Substitutions in a nanobody against HypA

Target, the hydrogenase maturation factor HypA from Planctomycetota: MHEAAVAENIIDAVIAQAPKKGGRVIRVVISCGQMNAVNDEAMEFAFDAAAEGTICKGAKLKIKHIPLKAKCKLCGKKFNYDLYDPCCPKCAKSDFEIGEDAPLLLEEIEFEEKR

Starting nanobody: QVQLVESGGGLVQAGGSLRLSCAASGRTSSISSMGWFRQAQGKEREFVATIVSSSGATYYTNSVKGRFTISRDDATNTVYLQMNSLKPEDTAIYYCAALEVPTGFPIDLTAIQYYWGQGTQVTVSS

Co-folded model of the target and the binder:
């Protein structure tokens, strides 16, 4: 999913969760896995642009990157998969199984304190 | 599935008023918000107004604040856009939209569902 489209989905979801006496949004937290990762700078730029004219204007975007877990088939070592060094860190073999990648989630919305 | 049917568009002189309606049918209990977007010829679709189903909170784009009012009739699952003090720049096709957002955090951002109406033309002459 492209960062601009992700940003639009975030804004729309946040508005749909807004309380009746909605204050401004202070902070938004998302999480993503390795295969659906967003670039932090591009995502923050797209979020700020999409937030203009909404209750999200000026809100801080926090991005959690959830590592993809792997297990070596040879030695059983559990480790974080690394696209740039796809080897078991203990035995240096490339025979491992990969767990499920984390989805792209809206984790948390912080609204300005109520009146 | 959700179906949206707009009505109420037409030709009106500047300074006039018009009321758009959007009737929702189908699985309407899952709708998180309903609202209006518009698209003028040669331009991108832009947000106009939305009303949140659970709270009744309303939000408007800056150019329509004070002139347009969004409201909802729960008995008929119908959302209205009252447009007052219309200007030629309000000329556009107005689309009703419904948004389905999964309940409960965390929200899977890929599971957000949009539904669109067919659009209704609003033309404001000077």
């Amino acid at each position: 999913m492209h960062e601009a489209a992700v940003a639009e989905n975030i804004i729309d979801a946040v508005i749909a969760q807004a309380p009746k006496k909605g204050g401004r949004v202070i902070r938004v937290v998302i999480s993503c896995g390795q295969m659906n990762a967003v670039n932090d700078e591009a995502m923050e730029f797209a979020f700020d642009a999409a937030a203009e004219g909404t209750i999200c204007k000026g809100a801080k975007l926090k991005i959690k990157h959830i590592p993809l877990k792997a297990k070596c088939k040879l030695c059983g070592k559990k480790f974080n998969y690394d696209l740039y060094d796809p080897c078991c860190p203990k035995c240096a073999k490339s025979d491992f199984e990969i767990g499920e990648d984390a989805p792209l989630l809206l984790e948390e919305i912080e609204f300005e304190e109520k009146r | 599935q959700v179906q949206l049917v707009e009505s109420g568009g037409g030709l009106v002189q500047a300074g006039g008023s018009l009321r758009l309606s959007c009737a929702a049918s189908g699985r309407t209990s899952s709708i998180s918000s309903m609202g209006w977007f518009r698209q003028a010829q040669g331009k991108e679709r832009e947000f106009v107004a939305t009303i949140v189903s659970s709270s009744g909170a309303t939000y408007y784009t800056n150019s329509v604040k004070g002139r347009f009012t969004i409201s909802r009739d729960d008995a008929t699952n119908t959302v209205y856009l009252q447009m007052n003090s219309l200007k030629p720049e309000d000329t556009a096709i107005y689309y009703c939209a419904a948004l389905e957002v999964p309940t409960g955090f965390p929200i899977d951002l890929t599971a957000i569902q949009y539904y669109w109406g067919q659009g209704t033309q609003v033309t404001v002459s000077s």

The site comprised a target helix bearing N9, D12, A13, A16 and Q17, the loop from A18 to K20, and a largely hydrophobic stretch from L104 into the strand at L105 to E107. The binder's CDR2 lay against the helix end and loop, while CDR3 spanned the helix and strand. Numbering is sequential along each chain rather than by an antibody scheme, and all substitutions were in the binder. Every structure and effect on binding below was computed, not measured.

1. Against the target, Y59L with F105P made for a better predicted binder. In CDR2, leucine kept the tyrosine's packing on target A18 and I55 but lost I15. In CDR3, phenylalanine had lain along target L106 to I109, whereas proline touched only I109. Proline may have stiffened the loop, although neither substitution was tested alone. The pair became the running best.

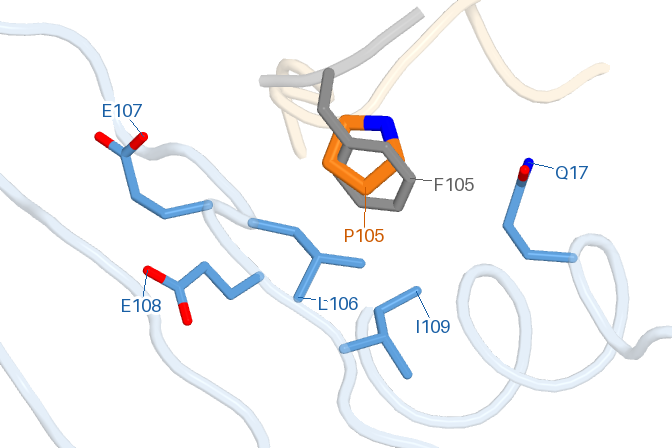
F105P beside target Q17 and L106 to I109, with the old side chain gray, the new one orange and target residues blue. Each close-up shows one of several predicted models, with close polar atoms joined by dashes; the text goes by what most predictions agree on, which may be fewer bonds.

2. The S55F, L109M variant was predicted to bind the target far worse. Binder S55 had hydrogen-bonded to the backbone of target A18, which phenylalanine, lacking a hydroxyl, could only pack against. Methionine at 109 kept the backbone pairing with target L104 but lost the leucine's packing on L105 and L106 and its backbone bond to N9. Either substitution could have been responsible, and neither was kept.

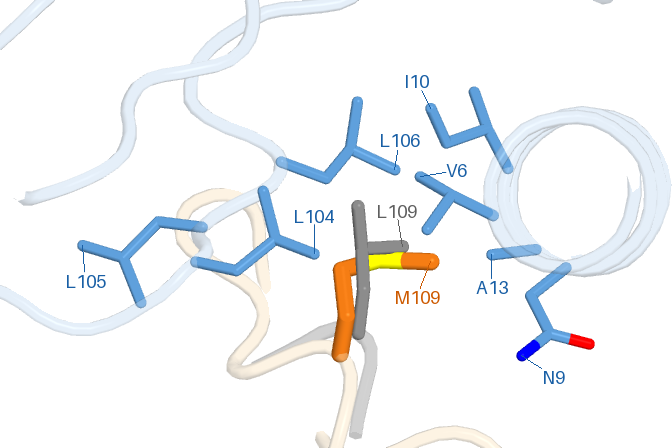
L109M among target N9, I10 and L104 to L106.

3. L109F and Y114W on the target: probable impairment, and a large one, by prediction. Phenylalanine reached further, to target V6 and I30, but lost the leucine's backbone hydrogen bonds to N9 and L104. Tryptophan kept the tyrosine's hydrogen bond to target D12 and lost the one to N9. The larger ring at 109 may have pushed the loop off its backbone pairing, though its effect was not isolated.

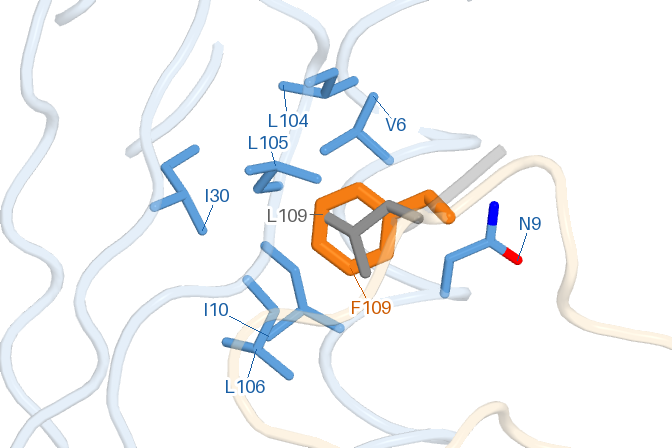
L109F among target V6, N9, I10, I30 and L104 to L106.

4. With S33I and P105R, the binder was expected to bind the target less readily. Isoleucine in CDR1 added target I15 to the serine's contact with A16. Arginine gave up the proline's contact with target I109 and hydrogen-bonded to Q17. The contacts did not explain the decline, though losing proline's rigidity was one possibility. The running best was unchanged.

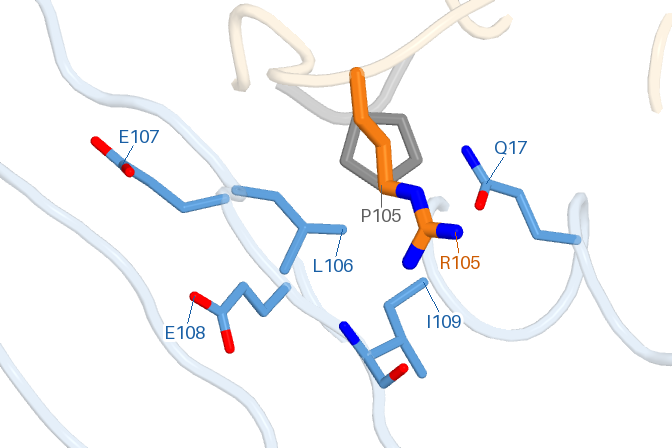
P105R near target Q17 and L106 to I109.

5. L99V and P106Y rendered the binder neither more nor less potent in the model. Valine drew back from target D12, where leucine had packed. Tyrosine lay on target L105 and E107, which proline had only grazed. Both positions seemed tolerant, unless a gain and a loss had cancelled. The pair was not carried forward.

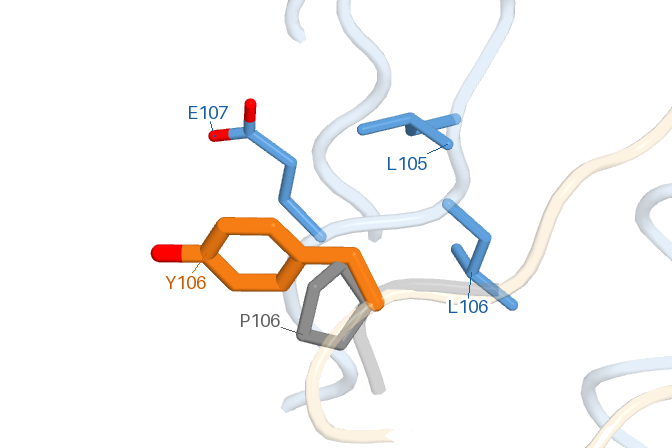
P106Y beside target L105, L106 and E107.

6. Against the target, D108E left predicted binding about the same. Aspartate had made only glancing contact with target L104 and L105, while the longer glutamate kept the charge and packed on P103 and L105. Binder L109 lost its backbone hydrogen bond to target N9 at no evident net cost. The running best retained aspartate.

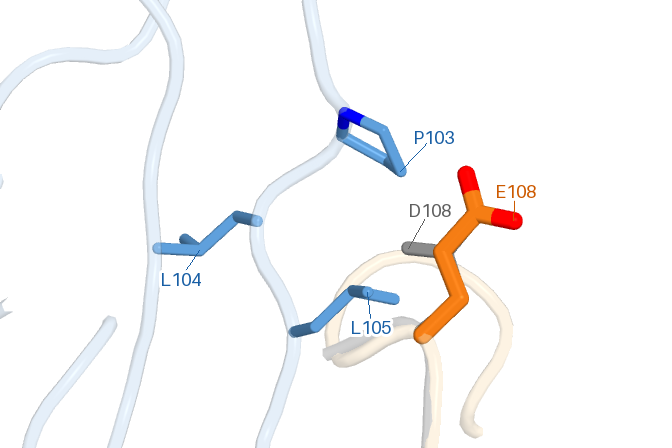
D108E beside target P103, L104 and L105.

7. The I107V, I112K variant bound the target far worse in the prediction. Valine preserved the backbone pairing and packing with target L106 but no longer reached Q17. Lysine, replacing an isoleucine that had packed on target N9, hydrogen-bonded to N9 and formed a salt bridge with D12, while binder Y114 lost its bond to N9. The new polar contacts may not have repaid the cost of stripping water from a charge, or the shorter valine may have left a gap.

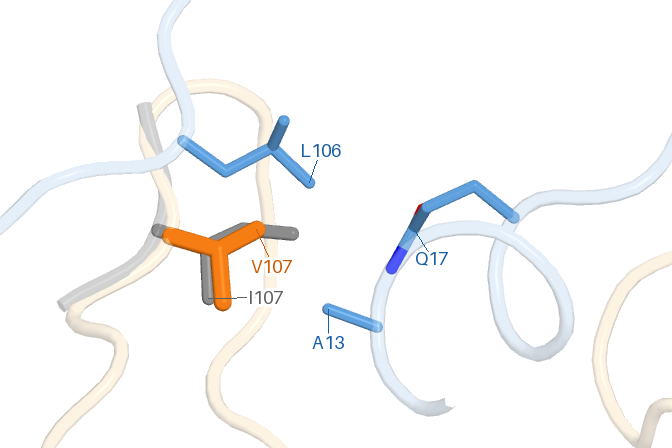
I107V near target A13, Q17 and L106.

8. I107R on the target: a severe computed impairment. Arginine kept the backbone pairing with target L106 and gained a hydrogen bond to Q17, but lost the isoleucine's packing on L106. As a lone substitution, it suggested that this spot between helix and strand suited a hydrophobic side chain better than a long, charged one. Isoleucine stayed.

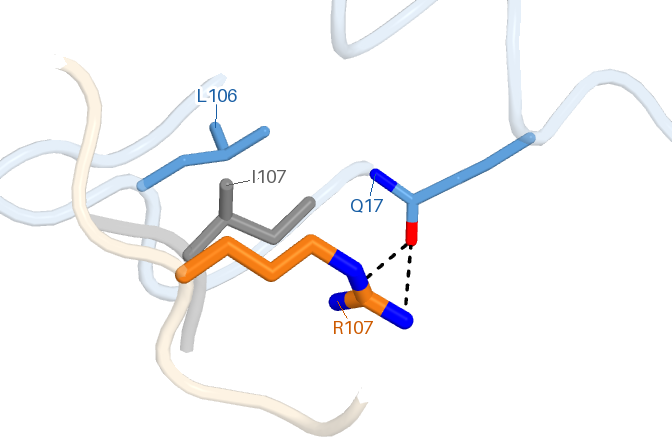
I107R beside target Q17 and L106.

9. Carrying S55D and D108S, the binder was expected to bind much less readily. It could not be placed reliably on the target, so no new contacts could be read. Aspartate at 55 would normally be unable to donate the serine's hydrogen bond to the backbone of target A18, and serine at 108 removed a negative charge. Their effects could not be separated.

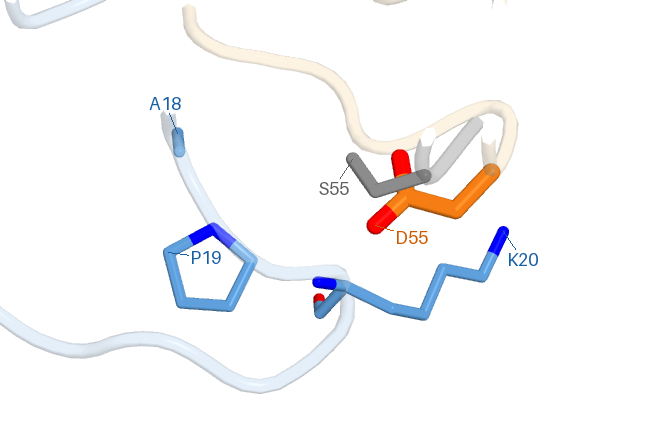
S55D near target A18, P19 and K20, with the variant laid onto the earlier design's pose.

10. D108T rendered the binder far less potent by computation. Threonine, like aspartate, only brushed target L104 and L105, and binder L59 lost contact with target A18. These small changes did not explain so large a drop. Since glutamate had been tolerated, the acidic group itself probably mattered, perhaps for loop shape or longer-range electrostatics.

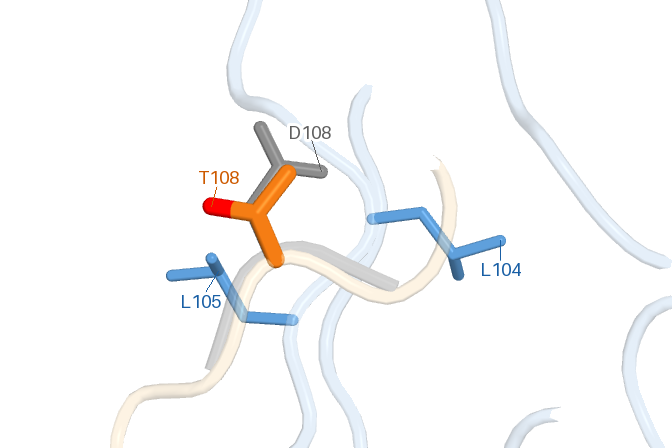
D108T beside target L104 and L105.

11. Against the target, L99T with Y114N made for improved predicted binding. Threonine packed on target D12 as leucine had, plausibly giving that charged residue a more suitable polar neighbor. Asparagine gave up the tyrosine's hydrogen bonds to target N9 and D12 and hardly met either. Elsewhere, binder V52 gained packing on target I15, binder I107 on target A13, and binder T110 on target L104, although binder L59 left target A18. The smaller side chains may have let the loops seat more closely. Both substitutions joined the running best.

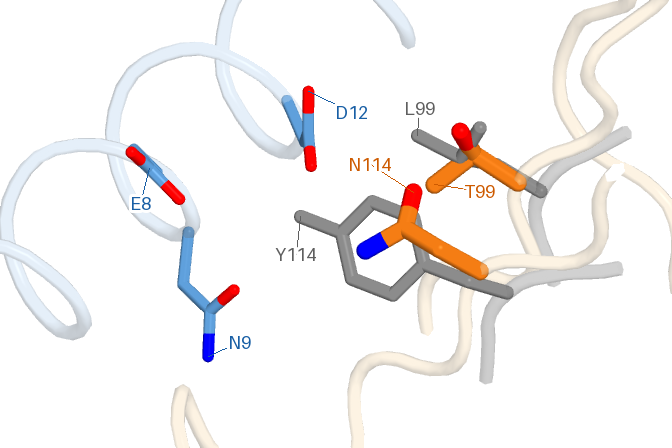
Y114N and L99T near target E8, N9 and D12.

12. The S32I, D108G variant was modelled as binding the target far worse, and its position on the target was uncertain. Binder S32 in CDR1 had only skimmed target A16, and D108 had been similarly marginal at L104 and L105. The result fitted a need for an acid at 108, but glycine's flexibility or the added isoleucine could also have contributed.

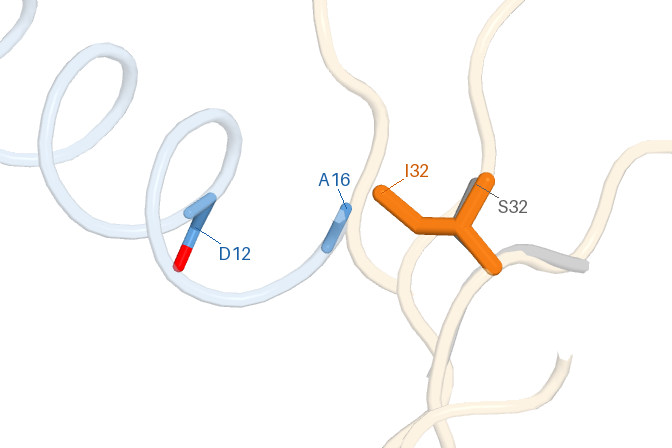
S32I near target D12 and A16, with the variant laid onto the earlier design's pose.

13. D108L and N114L on the target: a large predicted impairment. The binder shifted, and its V52 came off target I15. Leucine at 108 found no lasting contact despite the nearby target leucines, and leucine at 114 lay loosely by target M35 and N36 instead of N9 and D12. Loss of the acid was again a plausible cause, though not isolated here.

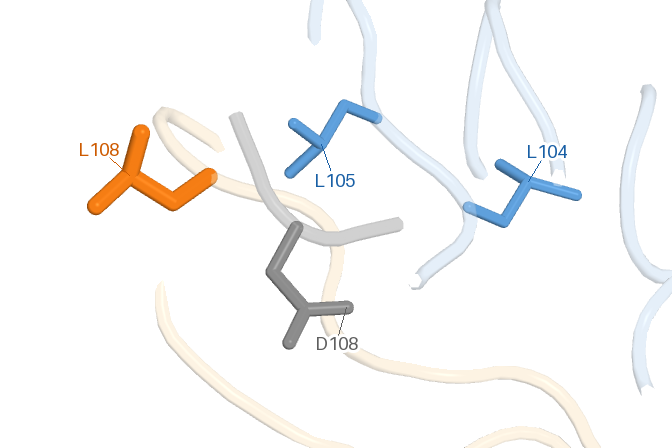
D108L near target L104 and L105.

14. Given P106L and I112V, the binder was expected to bind the target much as before. Leucine packed on target L105 and E107, as tyrosine had at this position, again without a net gain. Valine kept the isoleucine's contact with target N9 but lost A13, and binder N114 gained a hydrogen bond to target D12. The running best stayed as it was.

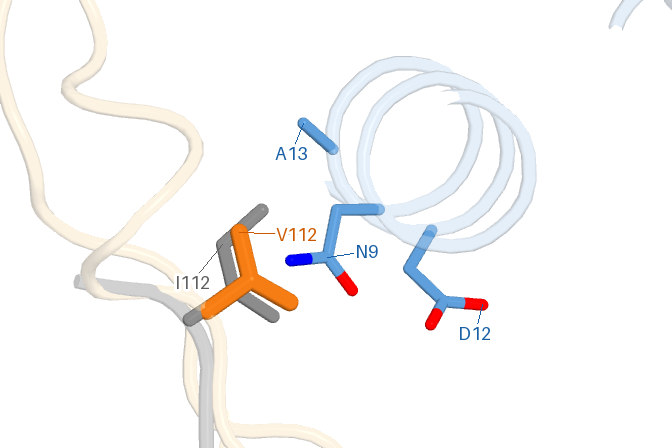
I112V beside target N9, D12 and A13.

15. S33H rendered the binder more potent at binding the target, as computed. Serine had held no consistent target contact in the running best, whereas histidine hydrogen-bonded to target D12 and packed on D12 and I15. Its ring probably suited this mixed patch by offering a donor to the carboxylate and a flat face to the hydrophobic neighbor. Isoleucine, tried here earlier alongside P105R, could offer only packing. S33H was kept.

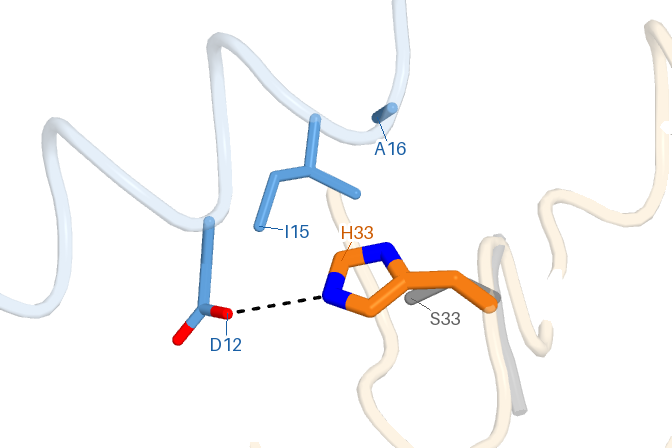
S33H beside target D12, I15 and A16.

The overall best design carried S33H, Y59L, L99T, F105P and Y114N. It was predicted to bind far better than the starting nanobody, with a confidently modelled interface.

Final nanobody: QVQLVESGGGLVQAGGSLRLSCAASGRTSSISHMGWFRQAQGKEREFVATIVSSSGATLYTNSVKGRFTISRDDATNTVYLQMNSLKPEDTAIYYCAATEVPTGPPIDLTAIQNYWGQGTQVTVSS

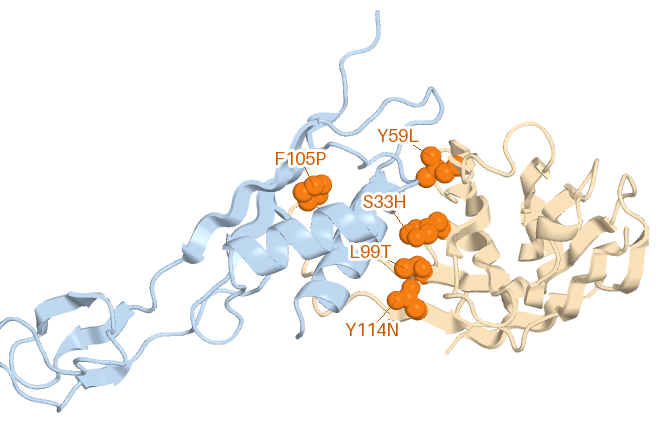
The whole final complex, with the target pale blue, the binder pale orange and side chains that differ from the start as orange spheres.

For this target, the predictions favored a CDR3 that paired its backbone with target L104 and L106 through binder L109 and I107, with medium-sized, branched hydrophobic side chains lying between strand and helix. They favored an acid at binder 108 despite its slight contact, and histidine at 33 to meet target D12 and I15. In CDR2, the best design used V52 and L59 for packing around target I15 and a small hydroxyl at 55 for the backbone of target A18. Proline at 105 and small polar residues at 99 and 114 were favored only as parts of pairs, while 106 appeared permissive. The clearest things to avoid were arginine at 107 and loss of the acid at 108. On paired evidence, so were replacements for L109 or S55 and lysine at 112. Extra contacts alone were no guarantee of better predicted binding.